# Stepwise mutation of a nanobody against an Allomuricauda monooxygenase family protein

The target was an antibiotic biosynthesis monooxygenase family protein from an unclassified Allomuricauda, or possibly one domain of it: MYVVIYKFEVTQGQEPQFKKAWAKLTKAFMEHASSLGSRLHTDKNGDFIAYAQWPDEETFVQSKSRLPKYAMELGPQMEALCISISIIHRLNVTMDFLKRG

The starting binder was a nanobody (VHH) of 126 residues: DVQLVESGGGLVQAGGSLRLSCAASGFRLSEFSLYWGRQAPGKGREWVSGIWQKDGYVAYASSVKGRFTISRDNAKNTLYLQMNNLKPEDTALYYCVKRERRTSEDNDIEEIIPYWGQGTQVTVSS

Backbone model:
Amino acid sequence: MYVVIYKFEVTQGQEPQFKKAWAKLTKAFMEHASSLGSRLHTDKNGDFIAYAQWPDEETFVQSKSRLPKYAMELGPQMEALCISISIIHRLNVTMDFLKRG
Amino acid sequence: DVQLVESGGGLVQAGGSLRLSCAASGFRLSEFSLYWGRQAPGKGREWVSGIWQKDGYVAYASSVKGRFTISRDNAKNTLYLQMNNLKPEDTALYYCVKRERRTSEDNDIEEIIPYWGQGTQVTVSS
């Protein structure tokens, strides 16, 4: 299992719009690109941190190419609300003690 | 030195047309996906239209679809936005946007930094 950690610096005042755009894009990856889901967090500096889970690295790498055409605008729509977007970690899960929800 | 210079804005009556240009320097337009964005007075930024690098696929925000056309001229290194049937709600500062990425190495994309131009003002009067 492969995990990507994102940091989003969102333009001040656009946080509600960012959350909506992020959710739409996340749902498209879950529906069309085999994403195992994602969780969005805020830190104390007001930045957003996302934990994104994938079956493996190859599925993540190919994820954008697997989106249908109607979903191709979802990334750019979210990005327009951000100052920057970074992958800050790329991880392989070695032990998993999360409770099933 | 990367630069994006927008031009072609102005005052136009509702129903009119304008053509915006974005002259790029310091990089080749053909190597990047490119976007037009806008910001209306007192509102946040909005994605308007994009053109994708590889297949030239274009997409539009629903508010402008059928009225606006994005294109590029790689020989002139210039991105265009043809705006027809303009409405007062199209009044905004318009930007072209470049996504900073490492080319041809999808596994090496670690950061997306949108580079915004200074913008060109479009004002649509009723």
């Amino acid at each position: 299992m492969y995990v990507v950690i994102y940091k989003f610096e969102v333009t001040q005042g656009q946080e509600p719009q960012f959350k909506k755009a992020w959710a739409k894009l996340t749902k498209a990856f879950m529906e069309h690109a085999s994403s195992l889901g994602s969780r969005l967090h805020t830190d104390k500096n007001g930045d957003f941190i996302a934990y994104a889970q994938w079956p493996d690295e190859e599925t993540f790498v190919q994820s954008k190419s697997r989106l249908p055409k109607y979903a191709m605008e979802l990334g750019p729509q979210m990005e327009a609300l951000c100052i920057s977007i970074s992958i800050i970690h790329r991880l392989n899960v070695t032990m998993d003690f999360l409770k099933r929800g | 030195d990367v630069q994006l210079v927008e031009s072609g804005g102005g005052l136009v009556q509702a129903g009119g047309s304008l053509r915006l240009s974005c002259a790029a320097s310091g990089f080749r337009l053909s190597e990047f996906s490119l976007y037009w964005g806008r910001q209306a007075p007192g509102k946040g930024r909005e994605w308007v239209s994009g053109i994708w690098q590889k297949d030239g696929y274009v997409a539009y925000a629903s508010s402008v679809k059928g009225r606006f056309t994005i294109s590029r001229d790689n020989a002139k290194n210039t991105l265009y936005l043809q705006m027809n049937n303009l409405k007062p709600e199209d009044t905004a500062l318009y930007y072209c946007v470049k996504r900073e990425r490492r080319t041809s190495e999808d596994n090496d994309i670690e950061e997306i930094i949108p580079y915004w131009g200074q913008g060109t003002q479009v004002t649509v009067s009723s």

The site combined a helical face, including target E73, P76, Q77 and E79, with a neighbouring strand running from I83 toward R90. Binder Y35, W47 and W52 lay against the helix, while the third complementarity-determining region (CDR3) paired with the strand through backbone hydrogen bonds. Numbering is sequential along each chain and follows no antibody scheme.

All structures and changes in binding were computed, and none was checked by measurement. Each step was compared with the baseline, the best design up to that point.

## Step 1: I109->D

The CDR3 mutation I109->D left predicted binding unaffected and was not kept. Isoleucine had only grazed target I87, and aspartate only grazed target R90, so there was apparently little to lose or gain.

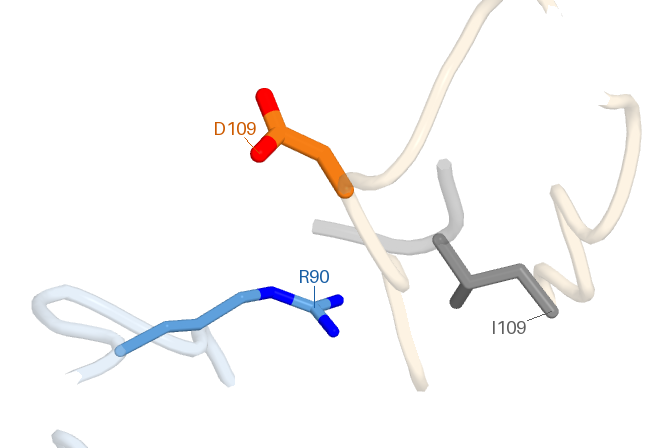
I109->D near target R90, with the old side chain in gray, the new one in orange and the target in blue. These views use one predicted model apiece and draw its polar contacts as dashes; the text counts only contacts that most of the models share.

## Step 2: Y57->D

Computationally, the binder carrying Y57->D bound less favorably than the baseline and was set aside. This CDR2 tyrosine had rested against target K69 and M72 and hydrogen-bonded to the K69 backbone. A short, charged aspartate probably could not replace the ring, although the mutant could not be placed reliably on the target.

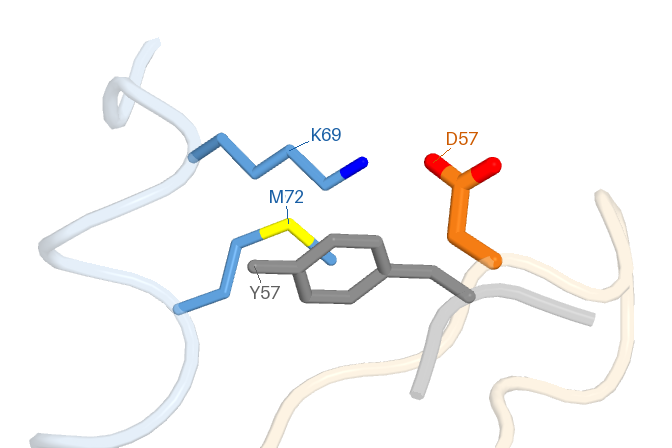
Y57->D with target K69 and M72.

## Step 3: R99->Y

Relative to the baseline, R99->Y sharply lowered predicted affinity, so arginine stayed. In CDR3, it had formed a salt bridge with target E79 despite lying near the positive K64. The mutant gave no dependable binding geometry, but loss of the charge pair was a plausible cause.

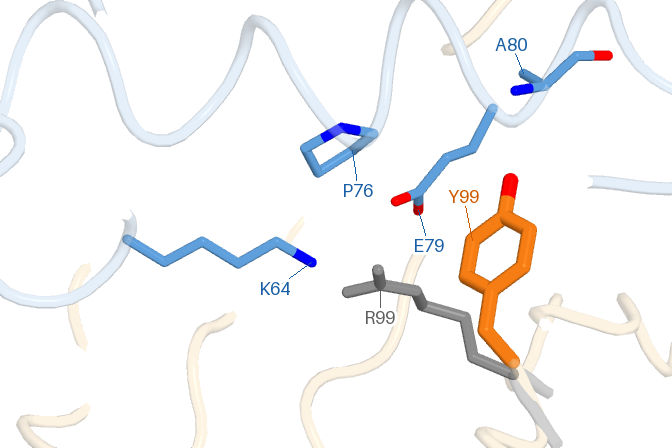
R99->Y with target K64, P76, E79 and A80.

## Step 4: W52->M

When W52->M was examined, predicted binding was greatly diminished, and the mutation was dropped. The CDR2 tryptophan had covered target M72, E73 and P76. Flexible methionine may have been a poor substitute for a broad, rigid ring on this helix, though its own contacts remained uncertain.

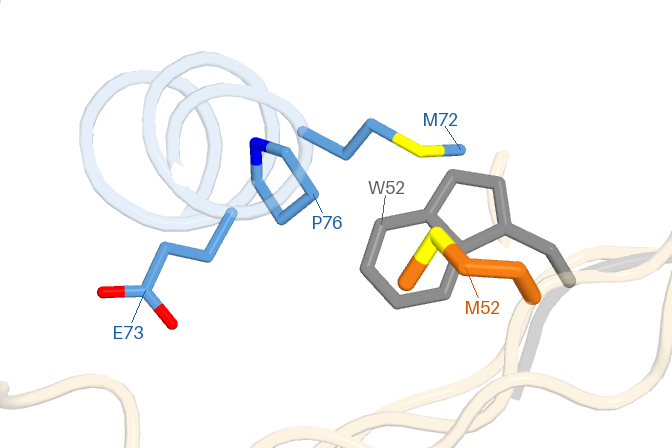
W52->M with target M72, E73 and P76.

## Step 5: Y57->Q and R99->H

The binder carrying Y57->Q and R99->H was computed to bind far less favorably and was discarded. It lacked both the ring that had met target K69 and M72 and the arginine that had paired with E79; histidine is shorter and mostly neutral. No trustworthy complex emerged, and the loss could not be divided between the mutations.

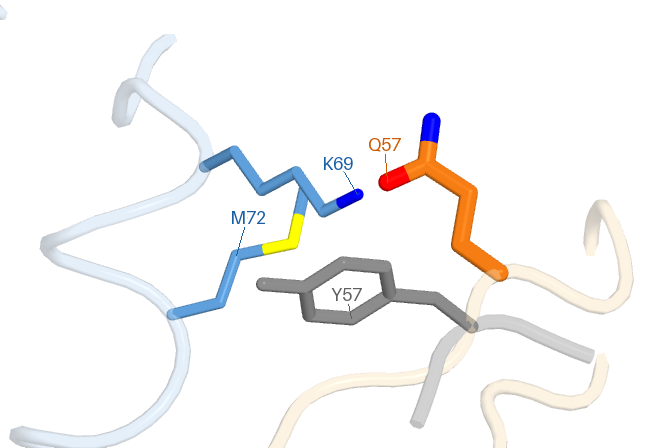
Y57->Q with target K69 and M72.

## Step 6: I112->L

I112->L kept expected affinity at baseline and was not adopted. Both versions of this CDR3 residue made a main-chain hydrogen bond with target I85, an interaction that needs no particular side chain. Leucine also packed against I85, without evident benefit.

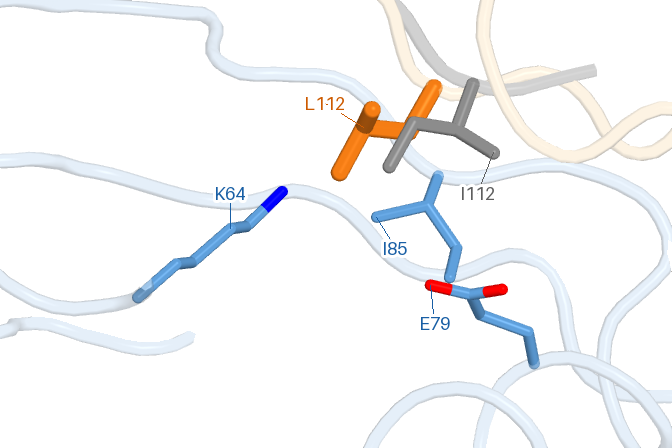
I112->L with target K64, E79 and I85.

## Step 7: N107->D

N107->D left modelled binding essentially unchanged, and the baseline stood. The CDR3 asparagine had brushed target R90, whereas aspartate found no lasting partner. Binder R101 no longer sat near the like-charged target K64, but this brought no apparent gain.

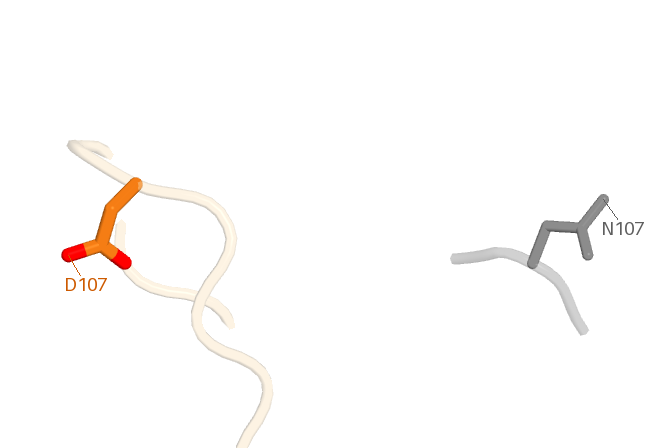
N107->D, with the old binder laid onto the new pose and no target residue close enough to draw.

## Step 8: P114->F

Computationally, the binder carrying P114->F bound far more favorably and became the baseline. This CDR3 proline had scarcely reached target E79, C82 and I83. Phenylalanine packed against these residues as well as S84 and I85, and formed a backbone hydrogen bond with I83. Proline has no amide hydrogen to donate, so the mutation probably both extended the strand pairing and filled space between helix and strand.

Elsewhere, binder W47 and S62 gained hydrogen bonds to target Q77 and E73, respectively. Binder W52 lost its packing with M72 and E73, as did Y57 with K69.

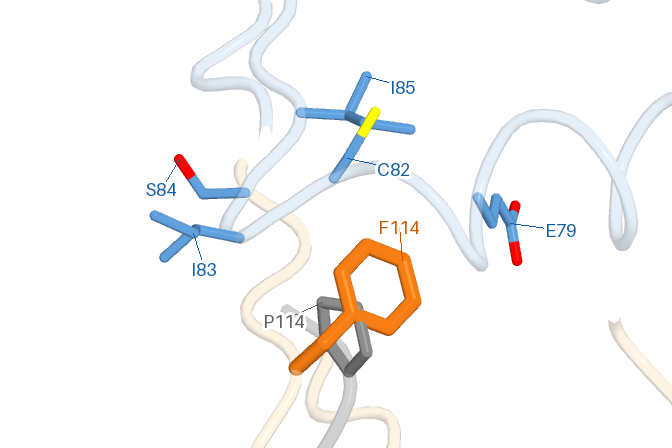
P114->F with target E79, C82, I83, S84 and I85.

## Step 9: E111->K

Against the new baseline, E111->K raised predicted affinity and was carried forward. In CDR3, glutamate had made only glancing contact with target I85 and S86, while lysine lay against S86. Its longer aliphatic stem may have suited the strand surface, and the reversed charge may also have helped.

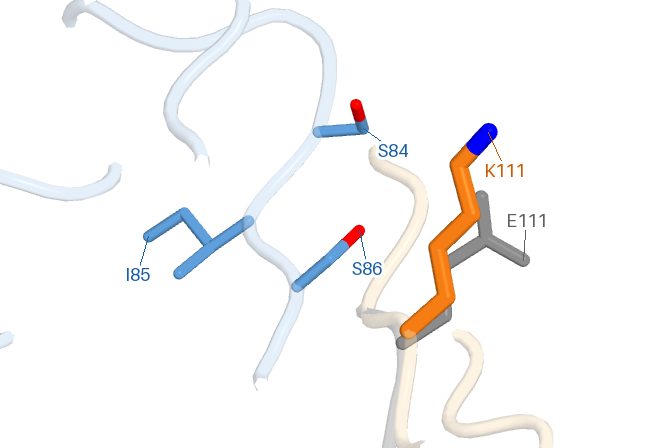
E111->K with target S84, I85 and S86.

## Step 10: R99->V

R99->V greatly diminished predicted binding and was rejected. Valine made no stable contact, and the salt bridge to target E79 vanished. Binder Y35 also lost a hydrogen bond to E79, while E110 and W116 lost packing against target I87 and A80, respectively. These losses apparently outweighed any relief of repulsion near target K64.

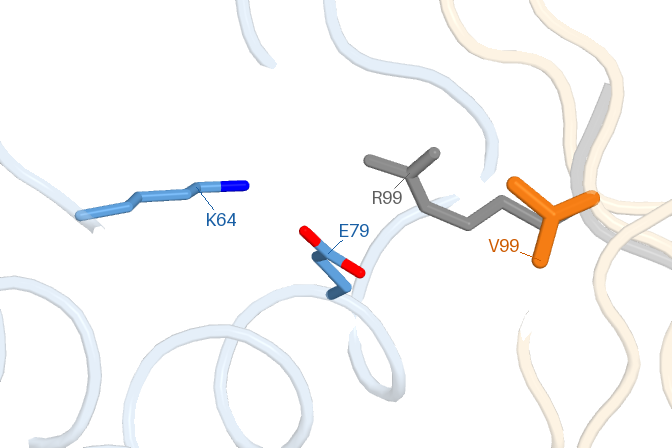
R99->V with target K64 and E79.

## Step 11: D108->Q and I113->T

The binder carrying D108->Q and I113->T, both in CDR3, was computed to bind more favorably and became the baseline. D108 had only skimmed target I87 and R90, whereas Q108 packed against R90 and made a backbone hydrogen bond with it. Binder I109 also settled against target I88. Position 113 stayed in marginal contact with target I83 and S84. The contacts thus pointed toward Q108, but neither mutation was tested alone.

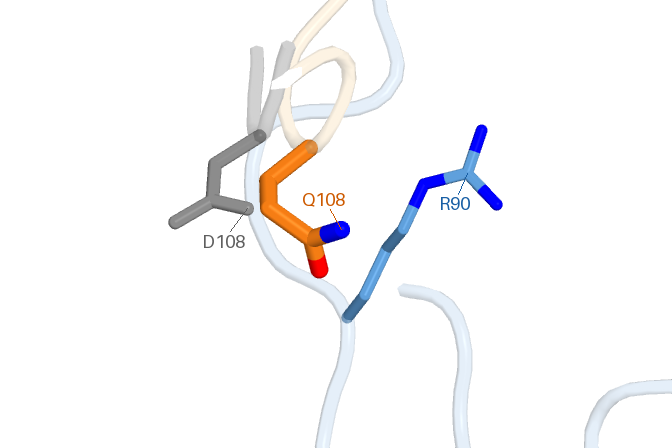
D108->Q with target R90.

## Step 12: F114->I

F114->I lowered expected affinity far below baseline, so phenylalanine stayed. Isoleucine preserved the backbone hydrogen bond to target I83 and packed against that residue, but gave up the ring's contacts with E79, C82, S84 and I85. New packing of binder R99 against E79 did not compensate. Backbone pairing alone therefore seemed insufficient here.

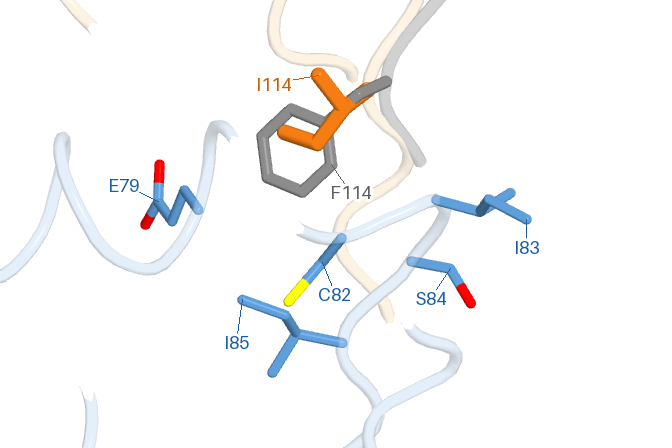
F114->I with target E79, C82, I83, S84 and I85.

## Step 13: T113->L and F114->Y

Examined together, T113->L and F114->Y diminished predicted binding, and neither was kept. Leucine, like threonine, hardly met target I83 and S84. Tyrosine retained the ring's packing and added a hydrogen bond to target E79, while binder E110 gained a salt bridge with target R90. These contacts did not explain the decline, which could have come from either mutation.

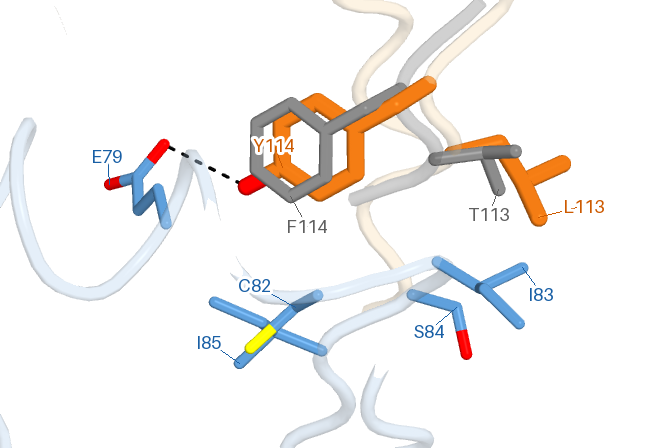
F114->Y and T113->L with target E79, C82, I83, S84 and I85.

## Step 14: N107->D and F114->R

Computationally, the binder carrying N107->D and F114->R bound much less favorably and was discarded. Position 107 remained at the fringe of target R90. Arginine hydrogen-bonded to the backbone of target E79, C82 and I83 but packed only against E79. The binder shifted, with W52 and Y57 regaining earlier contacts while W47 and S62 lost their hydrogen bonds. Since N107->D had been neutral on an earlier baseline, removal of the aromatic ring was the likelier cause.

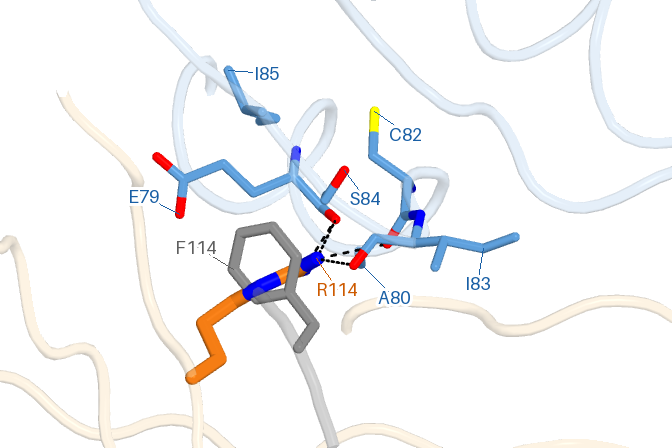
F114->R with target E79, A80, C82, I83, S84 and I85.

## Step 15: Y35->R and F114->Y

Y35->R with F114->Y held predicted affinity at baseline, and the pair was not adopted. In CDR1, R35 replaced tyrosine's hydrogen bond to target E79 with a salt bridge, but binder R99 lost its own, suggesting an exchange of partners with little net gain. Y114 also hydrogen-bonded to E79 and kept the backbone bond to I83, although its packing narrowed to E79 and I85.

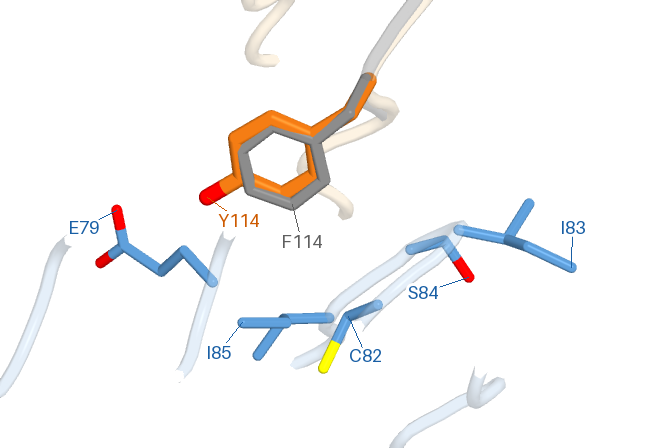
F114->Y with target E79, C82, I83, S84 and I85.

## Step 16: V58->I

Modelled binding was unaffected by V58->I, and valine remained. Neither residue at this CDR2 position made persistent contact with the target, consistent with the neutral result.

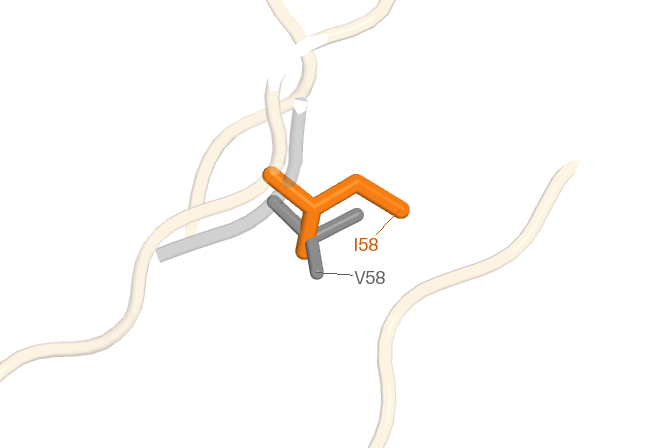
V58->I, with no target residue close enough to draw.

## Step 17: E110->Y

The binder carrying E110->Y was computed to bind comparably to the baseline, which was retained. Both CDR3 residues packed against target I87 and paired with its backbone. The main chain seemed to matter more here than side-chain charge or shape.

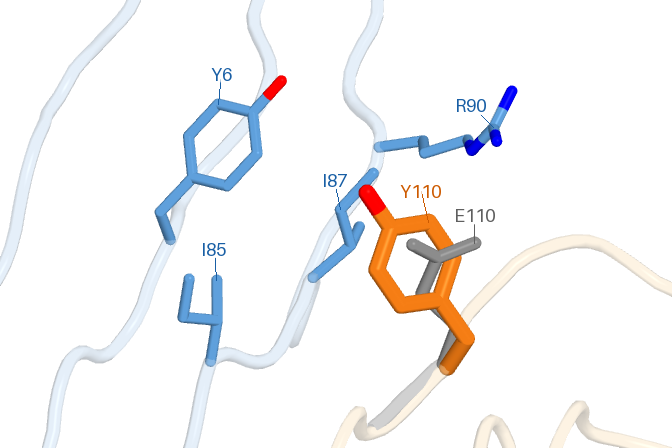
E110->Y with target Y6, I85, I87 and R90.

## The resulting design

The best design combined D108->Q, E111->K, I113->T and P114->F, and was predicted to bind far better than the starting nanobody, with a confidently modelled interface.

Its sequence was: DVQLVESGGGLVQAGGSLRLSCAASGFRLSEFSLYWGRQAPGKGREWVSGIWQKDGYVAYASSVKGRFTISRDNAKNTLYLQMNNLKPEDTALYYCVKRERRTSEDNQIEKITFYWGQGTQVTVSS

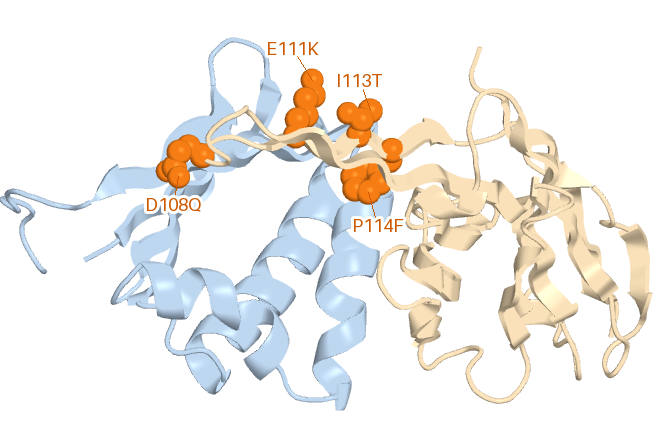
The whole final complex, with the target in pale blue, the binder in pale orange and side chains that differ from the start as orange spheres.

## What the target wants from a binder

The predictions favored a CDR3 paired along the target strand, with binder positions 110, 112 and 114 bonded to the backbones of I87, I85 and I83. Position 114 did best with phenylalanine, which spanned helix and strand, while 110 and 112 tolerated the substitutions tried. Lysine was preferred at 111, where in the final model it lay against target S84 and S86 and formed a salt bridge with E9. Q108, against target R90, was favored in combination with T113.

On the helical side, the predictions favored arginine at 99 to pair with target E79, supported by a hydrogen bond from binder Y35. Binder W47 and W52 supplied broad aromatic surfaces around target P76, although W47 was never varied.

The changes to avoid, by these predictions, were replacing R99 with an uncharged residue, putting a non-aromatic residue at 114 and, as tested in the starting design, exchanging the ring of W52 for methionine or that of Y57 for aspartate. Additional hydrogen bonds or salt bridges did not reliably improve predicted binding.